The target was the proteolytic subunit of a gammaproteobacterial ATP-dependent Clp protease: IATLGGECSYGFTLYNFLMALPIPVHTHNLGTVESMGNIVFLAGERRTACRHSKFLFHPFHWYLNGSVDHSRTSEYAMSLDYDLQLYARIVGERTKNAEEKLEIEKYLTAAPRILDPAQALTAGMIHTVTTPLLEGEFVIHTVHS

The starting design was a 63-residue minibinder: MKKKKKIELTLIVSSLSSDSFEDILESIKELLAEVEEEEEETEKVPFVNGVLIIVKVTEEEEN

Backbone model:
Amino acid sequence: IATLGGECSYGFTLYNFLMALPIPVHTHNLGTVESMGNIVFLAGERRTACRHSKFLFHPFHWYLNGSVDHSRTSEYAMSLDYDLQLYARIVGERTKNAEEKLEIEKYLTAAPRILDPAQALTAGMIHTVTTPLLEGEFVIHTVHS
Amino acid sequence: MKKKKKIELTLIVSSLSSDSFEDILESIKELLAEVEEEEEETEKVPFVNGVLIIVKVTEEEEN
């Protein structure tokens, strides 16, 4: 059964891991950061984005497999509410010095939002709009299996 | 007595969504473990599902 809980769990886990590291963490957006990726991105102490990138917030969704009874439906609703509140709390804490506050609950329940880099800067998602860190001579090795 | 290592982690993201988080987490853990065993300046650069993970290690003397 696919659920929102699975996606959120991995994203919050990675966020918590990055926040616990005793070393500086930098996150840079070259393209698109969306949904729980926004949480992982916010773990960066230094956050930057290139000029033509975007941040996408959209409503949480569940994919229910088969029939569910009333008790199960109530359980999913509580889990969704908890994850929404946690998401909004993290965004608020990591962007607390922003001039404009993000309406996270609205984005996660009703109306999606895309931020361009200027809007992300004003909302505190990033500290600088800049060229990627890897410009110049770089050797990139793929480690994925 | 020992020189201090300065370790920095950078995530450069072309696409970041939930379906790659576990792979990213494991790659970061492996890279950081390797870096702690090395005594030289190094730059390790893996690529995981549209995320470029950079661990940069430099040595600085402390006076």
């Amino acid at each position: 059964i696919a659920t929102l809980g699975g996606e959120c769990s991995y994203g919050f886990t990675l966020y918590n891991f990055l926040m616990a590291l005793p070393i500086p963490v930098h996150t840079h957006n070259l393209g698109t950061v969306e949904s729980m990726g926004n949480i992982v991105f916010l773990a960066g102490e230094r956050r930057t984005a290139c000029r033509h990138s975007k941040f996408l917030f959209h409503p949480f969704h569940w994919y229910l497999n088969g029939s569910v009874d009333h008790s199960r439906t109530s359980e999913y609703a509580m889990s969704l509410d908890y994850d929404l509140q946690l998401y909004a709390r993290i965004v608020g804490e990591r962007t607390k010095n922003a001039e404009e506050k993000l309406e996270i609950e609205k984005y996660l329940t009703a109306a999606p939002r895309i931020l361009d880099p200027a809007q992300a800067l004003t909302a505190g998602m990033i500290h600088t709009v800049t060229t990627p860190l890897l410009e110049g001579e770089f050797v990139i090795h793929t480690v994925h299996s | 007595m020992k020189k201090k290592k300065k370790i920095e982690l950078t995530l450069i993201v072309s696409s970041l969504s939930s379906d790659s988080f576990e792979d990213i987490l494991e790659s970061i853990k492996e890279l950081l473990a390797e870096v702690e065993e090395e005594e030289e300046e190094t730059e390790k650069v893996p690529f995981v599902n549209g995320v470029l993970i950079i661990v940069k290690v430099t040595e600085e003397e402390e006076n």

The target site included strand residues Val25 to Asn29 and Thr32 to Glu34, helical surfaces around Tyr10, Phe17 and Gly37, and a loop near the C-terminus. All structures and binding effects here were computed, and only experiments could confirm them. Each variant carried replacements in the working design, the best binder up to that point.

## Variant 1: I12M and L16Y

Binder Ile12 sat in the first strand and Leu16 in the following loop. Their contacts were unknown, since the starting design could not be placed reliably on the target. With I12M and L16Y installed, the binder was predicted to be about equivalent, and neither was kept. Met12 lay against target His28, Leu30 and Pro132, and Tyr16 against target Glu34, Ser35 and Gly37, without evident benefit.

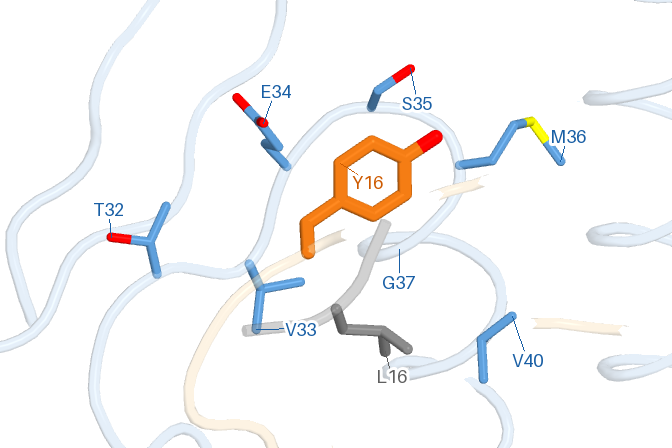
L16Y near target Glu34, Ser35 and Gly37, with the old side chain gray, the new one orange and target residues blue. In every panel, a dashed line is a polar contact in that particular model; the text goes by what most predictions agree on, which may be fewer bonds.

## Variant 2: L9F and V45S

Binder Leu9, in the first strand, became aromatic, while loop residue Val45 became polar. The computed verdict was detrimental. No dependable binding position emerged to explain why.

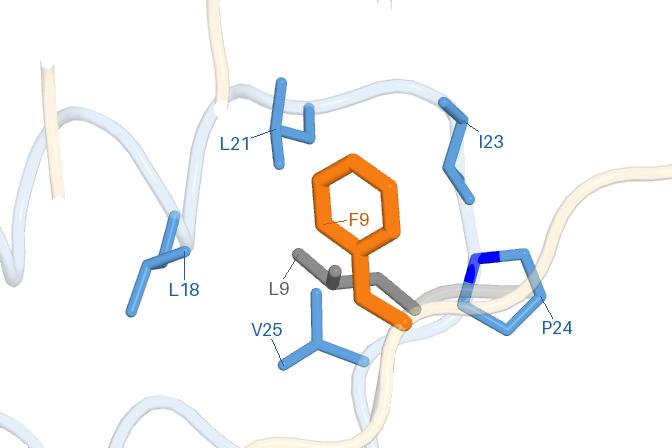
L9F beside target Leu21, Ile23 and Val25.

## Variant 3: L9W and L16M

Binder Leu9 took a bulkier ring and Leu16 a flexible methionine. With these replacements, predicted binding went down. The contacts remained unresolved, and neither change could be singled out.

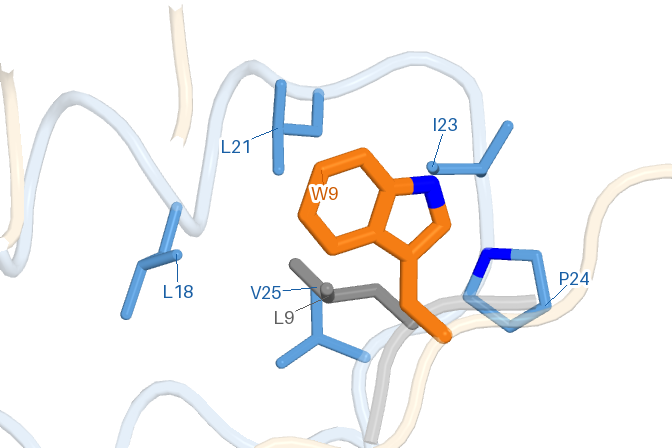
L9W beside target Leu18, Ile23 and Val25.

## Variant 4: L32I

This replacement moved the branch point of Leu32, in the binder's helix. Relative to the working design, modelled binding was essentially unchanged. Placement stayed uncertain, and leucine was retained.

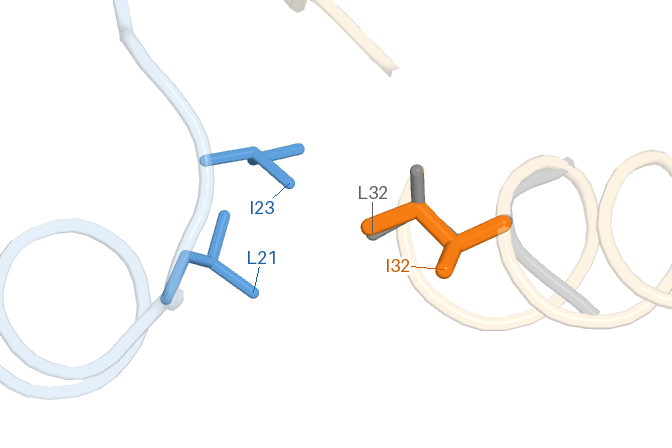
L32I near target Leu21 and Ile23.

## Variant 5: L32F and F47L

The binder gained a ring at helix position 32 and lost one at loop position 47. Placed in the working design, the pair left predicted binding about where it was. No trustworthy contacts appeared, and both were dropped.

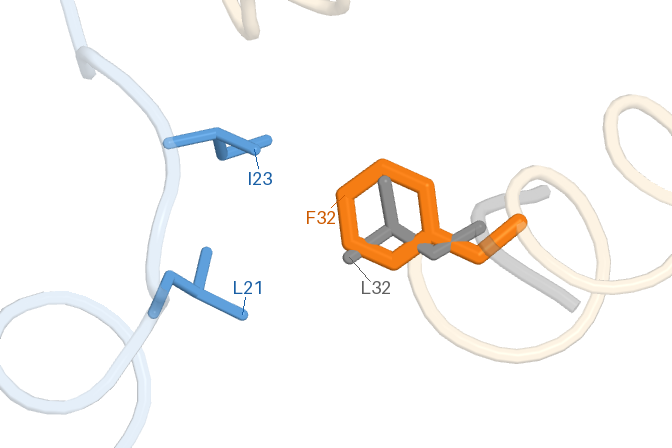
L32F near target Leu21 and Ile23.

## Variant 6: E22K

Glu22, in the binder's helix and without known contacts, had its charge reversed. Binding was expected to be stronger than the working design's, so E22K was carried forward. The binder could now be placed, with Lys22 against target Tyr10. Lysine's long chain and positive charge may have suited that aromatic ring better than a carboxylate did.

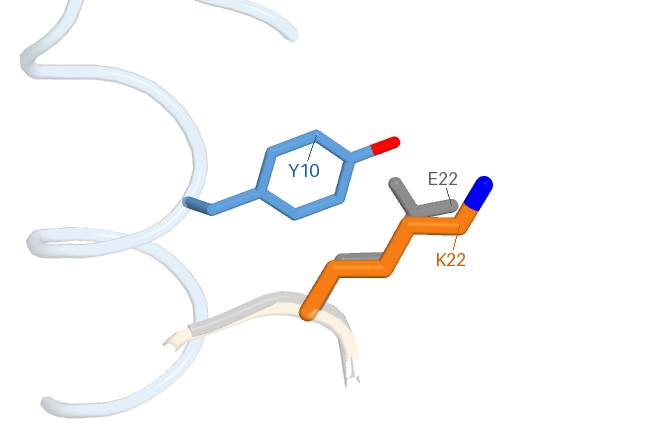
E22K beside target Tyr10.

## Variant 7: L11A

Binder Leu11, in the first strand, made backbone hydrogen bonds with target His26 and His28 and rested against Thr27. With L11A installed, the binder was predicted to be inferior. Its placement became uncertain again. Alanine can make the same backbone bonds, so the pairing probably also needed leucine's hydrophobic packing.

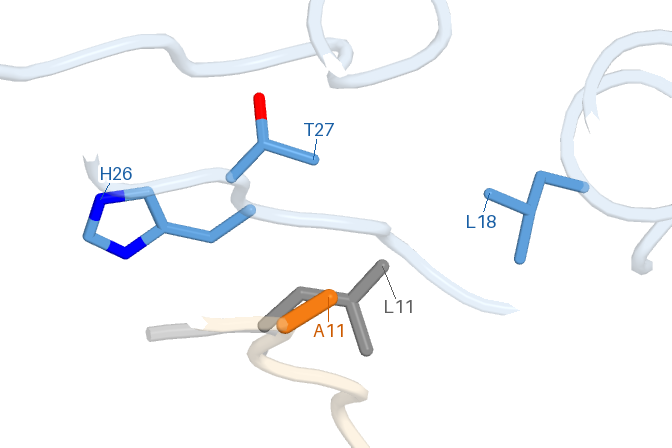
L11A near target Leu18, His26 and Thr27.

## Variant 8: T10H

Neighboring binder Thr10, which touched target His26, became histidine. The computed effect was negligible, and threonine stayed. His10 kept that contact and hydrogen-bonded to target His28, while binder Glu8 and Ile54 met target Pro24 and Phe138, respectively. The added contacts did not explain the flat result.

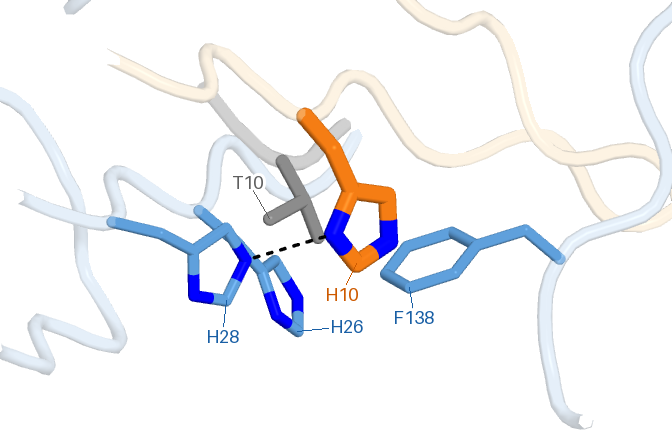
T10H among target His26, His28 and Phe138.

## Variant 9: E8F and L11N

In the binder's first strand, Glu8 grazed target Pro24, and Leu11 paired with the target strand. When they became phenylalanine and asparagine, predicted binding fell sharply. No reliable arrangement survived. A polar residue at position 11 plausibly sacrificed packing, though E8F may have contributed.

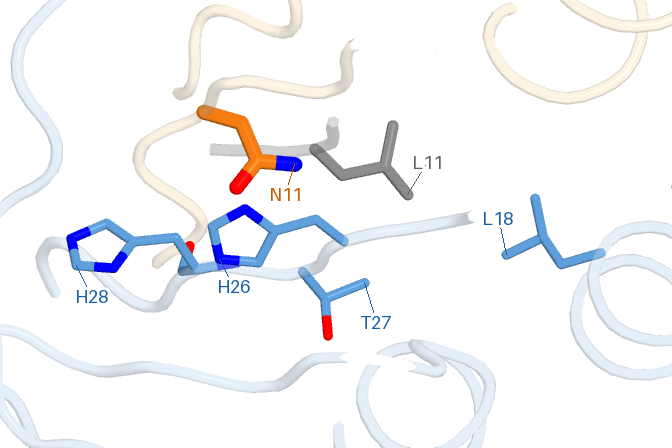
L11N, laid onto the earlier design's pose, near target Leu18, His26, Thr27 and His28.

## Variant 10: S18P and F47Q

Both replacements fell in binder loops, where Ser18 touched target Glu7 and Phe47 had no consistent partner. Relative to the working design, modelled binding deteriorated. The new contacts were unclear. Proline may have constrained its loop unfavorably, but it was not tested alone.

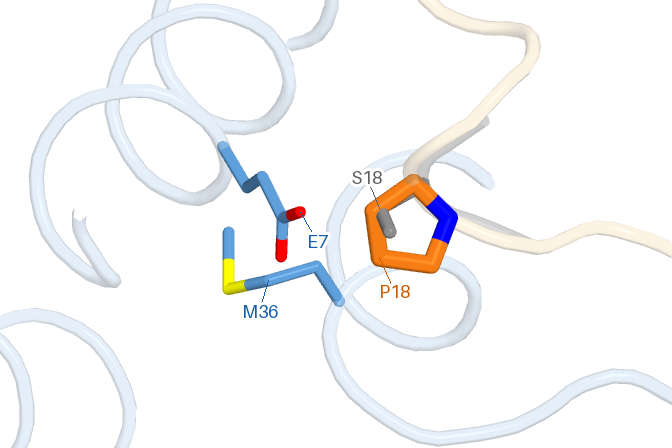
S18P near target Glu7 and Met36.

## Variant 11: E43I and I54V

Glu43, in the binder's second strand, brushed target Glu135 and Val139; Ile54, in its third, made no lasting target contact. Together, E43I and I54V shifted predicted binding favorably and joined the working design. Neither new residue steadily touched the target, so contacts did not explain the gain. Removing a negative charge near target Glu135 may have helped.

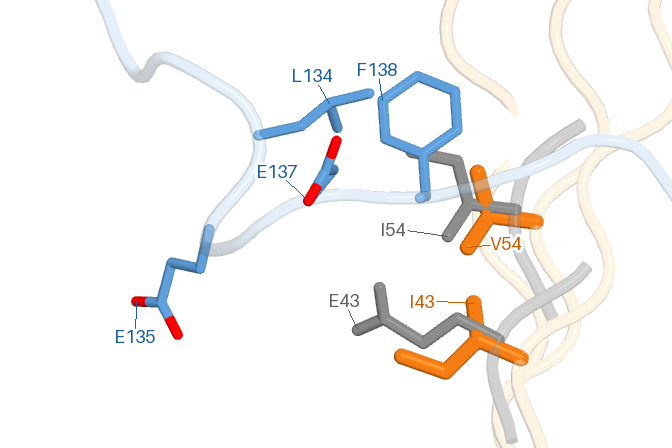
E43I and I54V with target Glu135, Glu137 and Phe138.

## Variant 12: L9F, L11Y and L16V

Binder Leu9 and Leu11 hydrogen-bonded along the target backbone from Pro24 to His28, touching target Val25 and Thr27, respectively. Binder Leu16 rested on target Gly37 and Val40. With two rings and a shorter valine in their places, binding was expected to be far weaker. The binder lost its defined position, perhaps because the rings disturbed the paired strands.

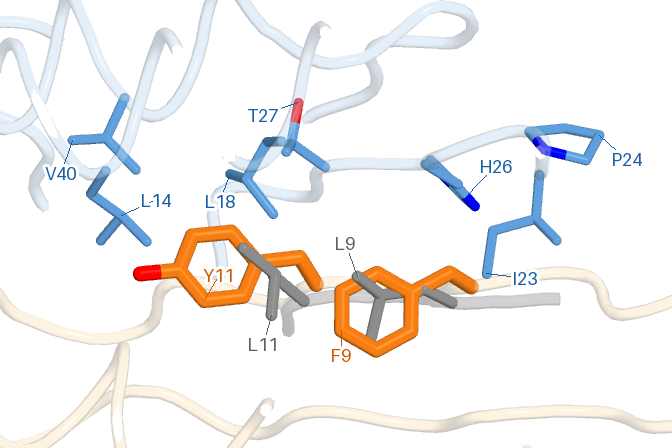
L9F and L11Y near target Leu18, Ile23, His26 and Thr27.

## Variant 13: E8I and F21L

Binder Glu8 only skimmed target Pro24, whereas Phe21, in the binder's helix, nestled among target Tyr10, Gly11, Leu14, Met36, Gly37 and Val40. With E8I and F21L installed, the model gave an inferior binder. It could not be placed with confidence, leaving the cause unresolved.

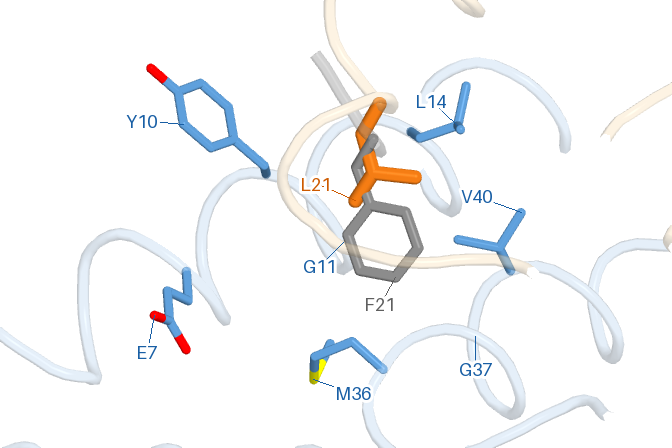
F21L among target Tyr10, Leu14, Met36 and Val40.

## Variant 14: V13A and S18D

Binder Val13, in the first strand, made backbone bonds with target His28, Leu30 and Gly31 and touched Val33. Binder Ser18 lay against target Glu7. The computed verdict on V13A with S18D was beneficial, and both were kept.

Ala13 preserved the backbone bonds, while binder Leu16 took over contact with target Val33. Asp18 hydrogen-bonded to target Ser35 and the Met36 backbone. A carboxylate suits the start of a helix, which may explain the gain, although neither replacement was isolated.

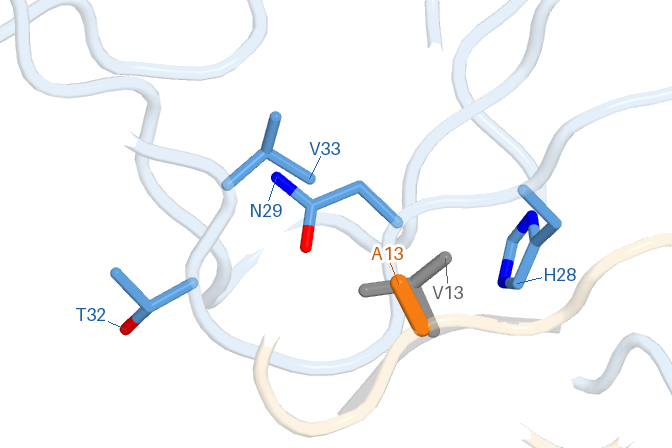
V13A near target His28, Thr32 and Val33.

## Variant 15: S17G and E38A

Binder loop residue Ser17 touched target Glu34, while Glu38, in another binder loop, had no regular partner. With glycine and alanine there, predicted binding went up, and both were adopted. Gly17 formed a backbone hydrogen bond with target Gly37, possibly allowed by glycine's flexibility. Ala38 made no steady contact but could have acted indirectly.

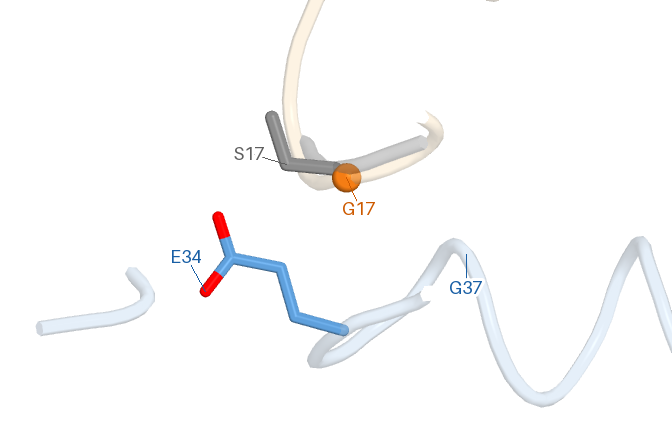
S17G beside target Glu34 and Gly37.

## Variant 16: L9F, I28M and L32I

Binder Leu9 paired with target Pro24 and His26 and touched Val25. In the binder's helix, Ile28 grazed target Leu14, Phe17 and Leu18, and Leu32 met target Leu21. Relative to the working design, predicted binding deteriorated greatly.

Phe9 added contacts with target Leu21 and Ile23, and Met28 settled against target Leu18, but Ile32 only brushed the target. Binder Leu11 lost its packing with target Thr27, and binder Gly17 its bond to target Gly37. The added bulk may have displaced the wider interface.

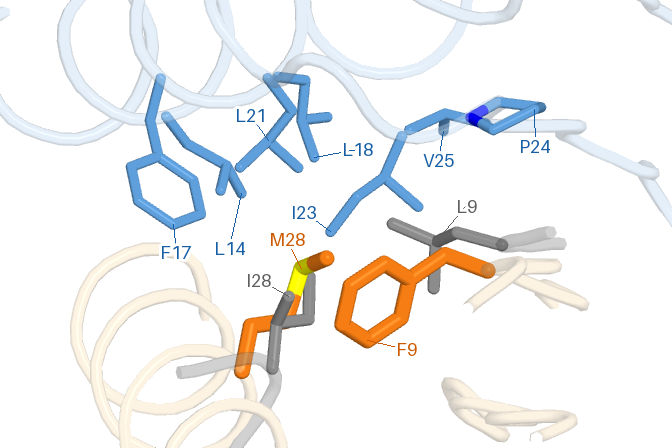
L9F and I28M near target Leu18, Leu21, Ile23 and Val25.

## Variant 17: G17S and F21W

Binder Gly17 bonded to target Gly37, and binder Phe21 lay between the target's Tyr10 and Met36 helices. Restoring serine and enlarging the ring shifted modelled binding very unfavorably. Trp21 kept most contacts, exchanging target Leu14 for Glu7. Ser17 had no stable partner, and binder Leu16 lost its backbone bond with target Glu34, although binder Leu11 reached target Leu18. Either replacement could have unseated the loop.

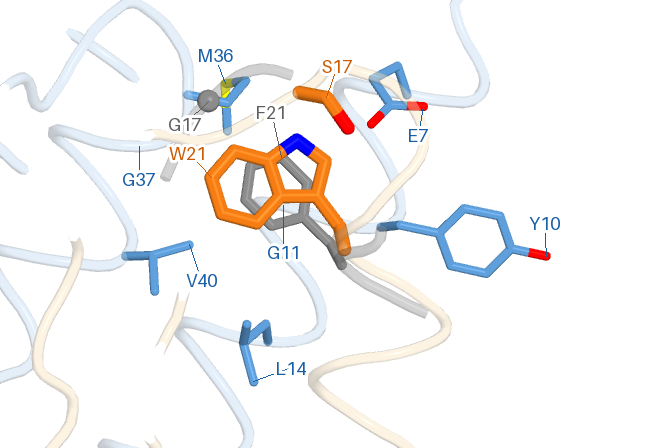
F21W and G17S near target Glu7, Tyr10, Met36 and Gly37.

## Variant 18: F21L, V45H and K56R

Binder Phe21 bridged those same helices, binder Val45 lightly touched target Val139 to His141, and Lys56, in the binder's third strand, had no steady contact. With leucine, histidine and arginine in their places, binding was expected to be stronger, and all three were kept.

Leu21 retained only target Tyr10, but His45 pressed against target Ile140 and His141 and hydrogen-bonded to the latter's backbone. Arg56 grazed target Glu137, while binder Asp18 and Leu32 gained packing with target Met36 and Phe17, respectively. F21L had accompanied a loss in variant 13, so its effect may have depended on the other changes or been outweighed by them.

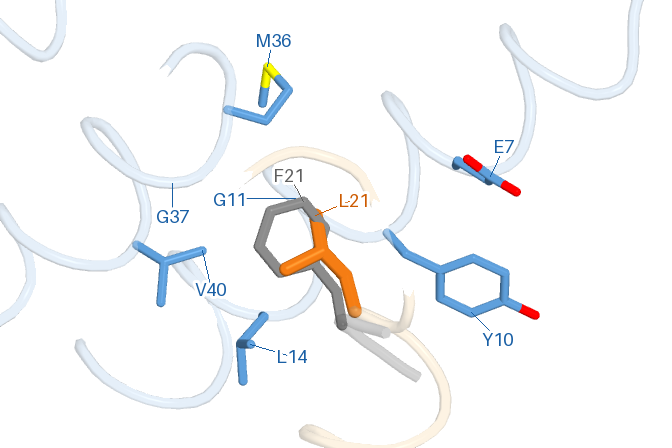
F21L with target Tyr10, Leu14, Met36 and Gly37.

## What the target wanted

Variant 18 was the best design overall, predicted to bind far better than the start: MKKKKKIELTLIASSLGDDSLKDILESIKELLAEVEEAEEETIKHPFVNGVLIVVRVTEEEEN

It carried V13A, S17G, S18D, F21L, E22K, E38A, E43I, V45H, I54V and K56R. Of these, only E22K was tested alone.

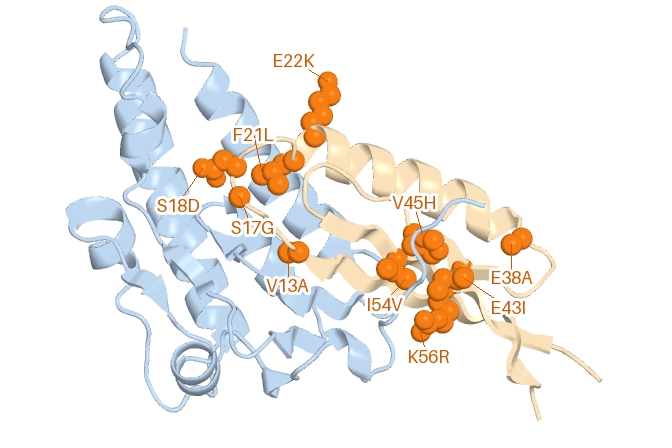
The final complex, with the target pale blue, the binder pale orange and side chains that differ from the start as orange spheres.

The predictions favored a binder strand, positions 9 to 13, paired with the target backbone from Pro24 to Gly31, with leucines at 9 and 11 and room for alanine at 13. In the following loop, they favored Leu16 for packing, Gly17 for backbone bonding, and Asp18 to accept hydrogen bonds from target Ser35 and Met36.

On the binder's helix, the favored arrangement put Lys22 and a hydrophobic residue at 21 against target Tyr10, while binder Ile24, Leu25 and Leu32 covered target Leu14, Phe17 and Leu21. Binder His45 supplied a ring and a hydrogen bond at the target's C-terminal loop.

The predictions argued against shrinking binder Leu11. With less certainty, because the replacements came in groups, they also disfavored rings at 9 or 11, asparagine at 11, proline at 18, and serine at 17 combined with tryptophan at 21. Extra packing brought no predicted benefit when backbone bonds were lost elsewhere.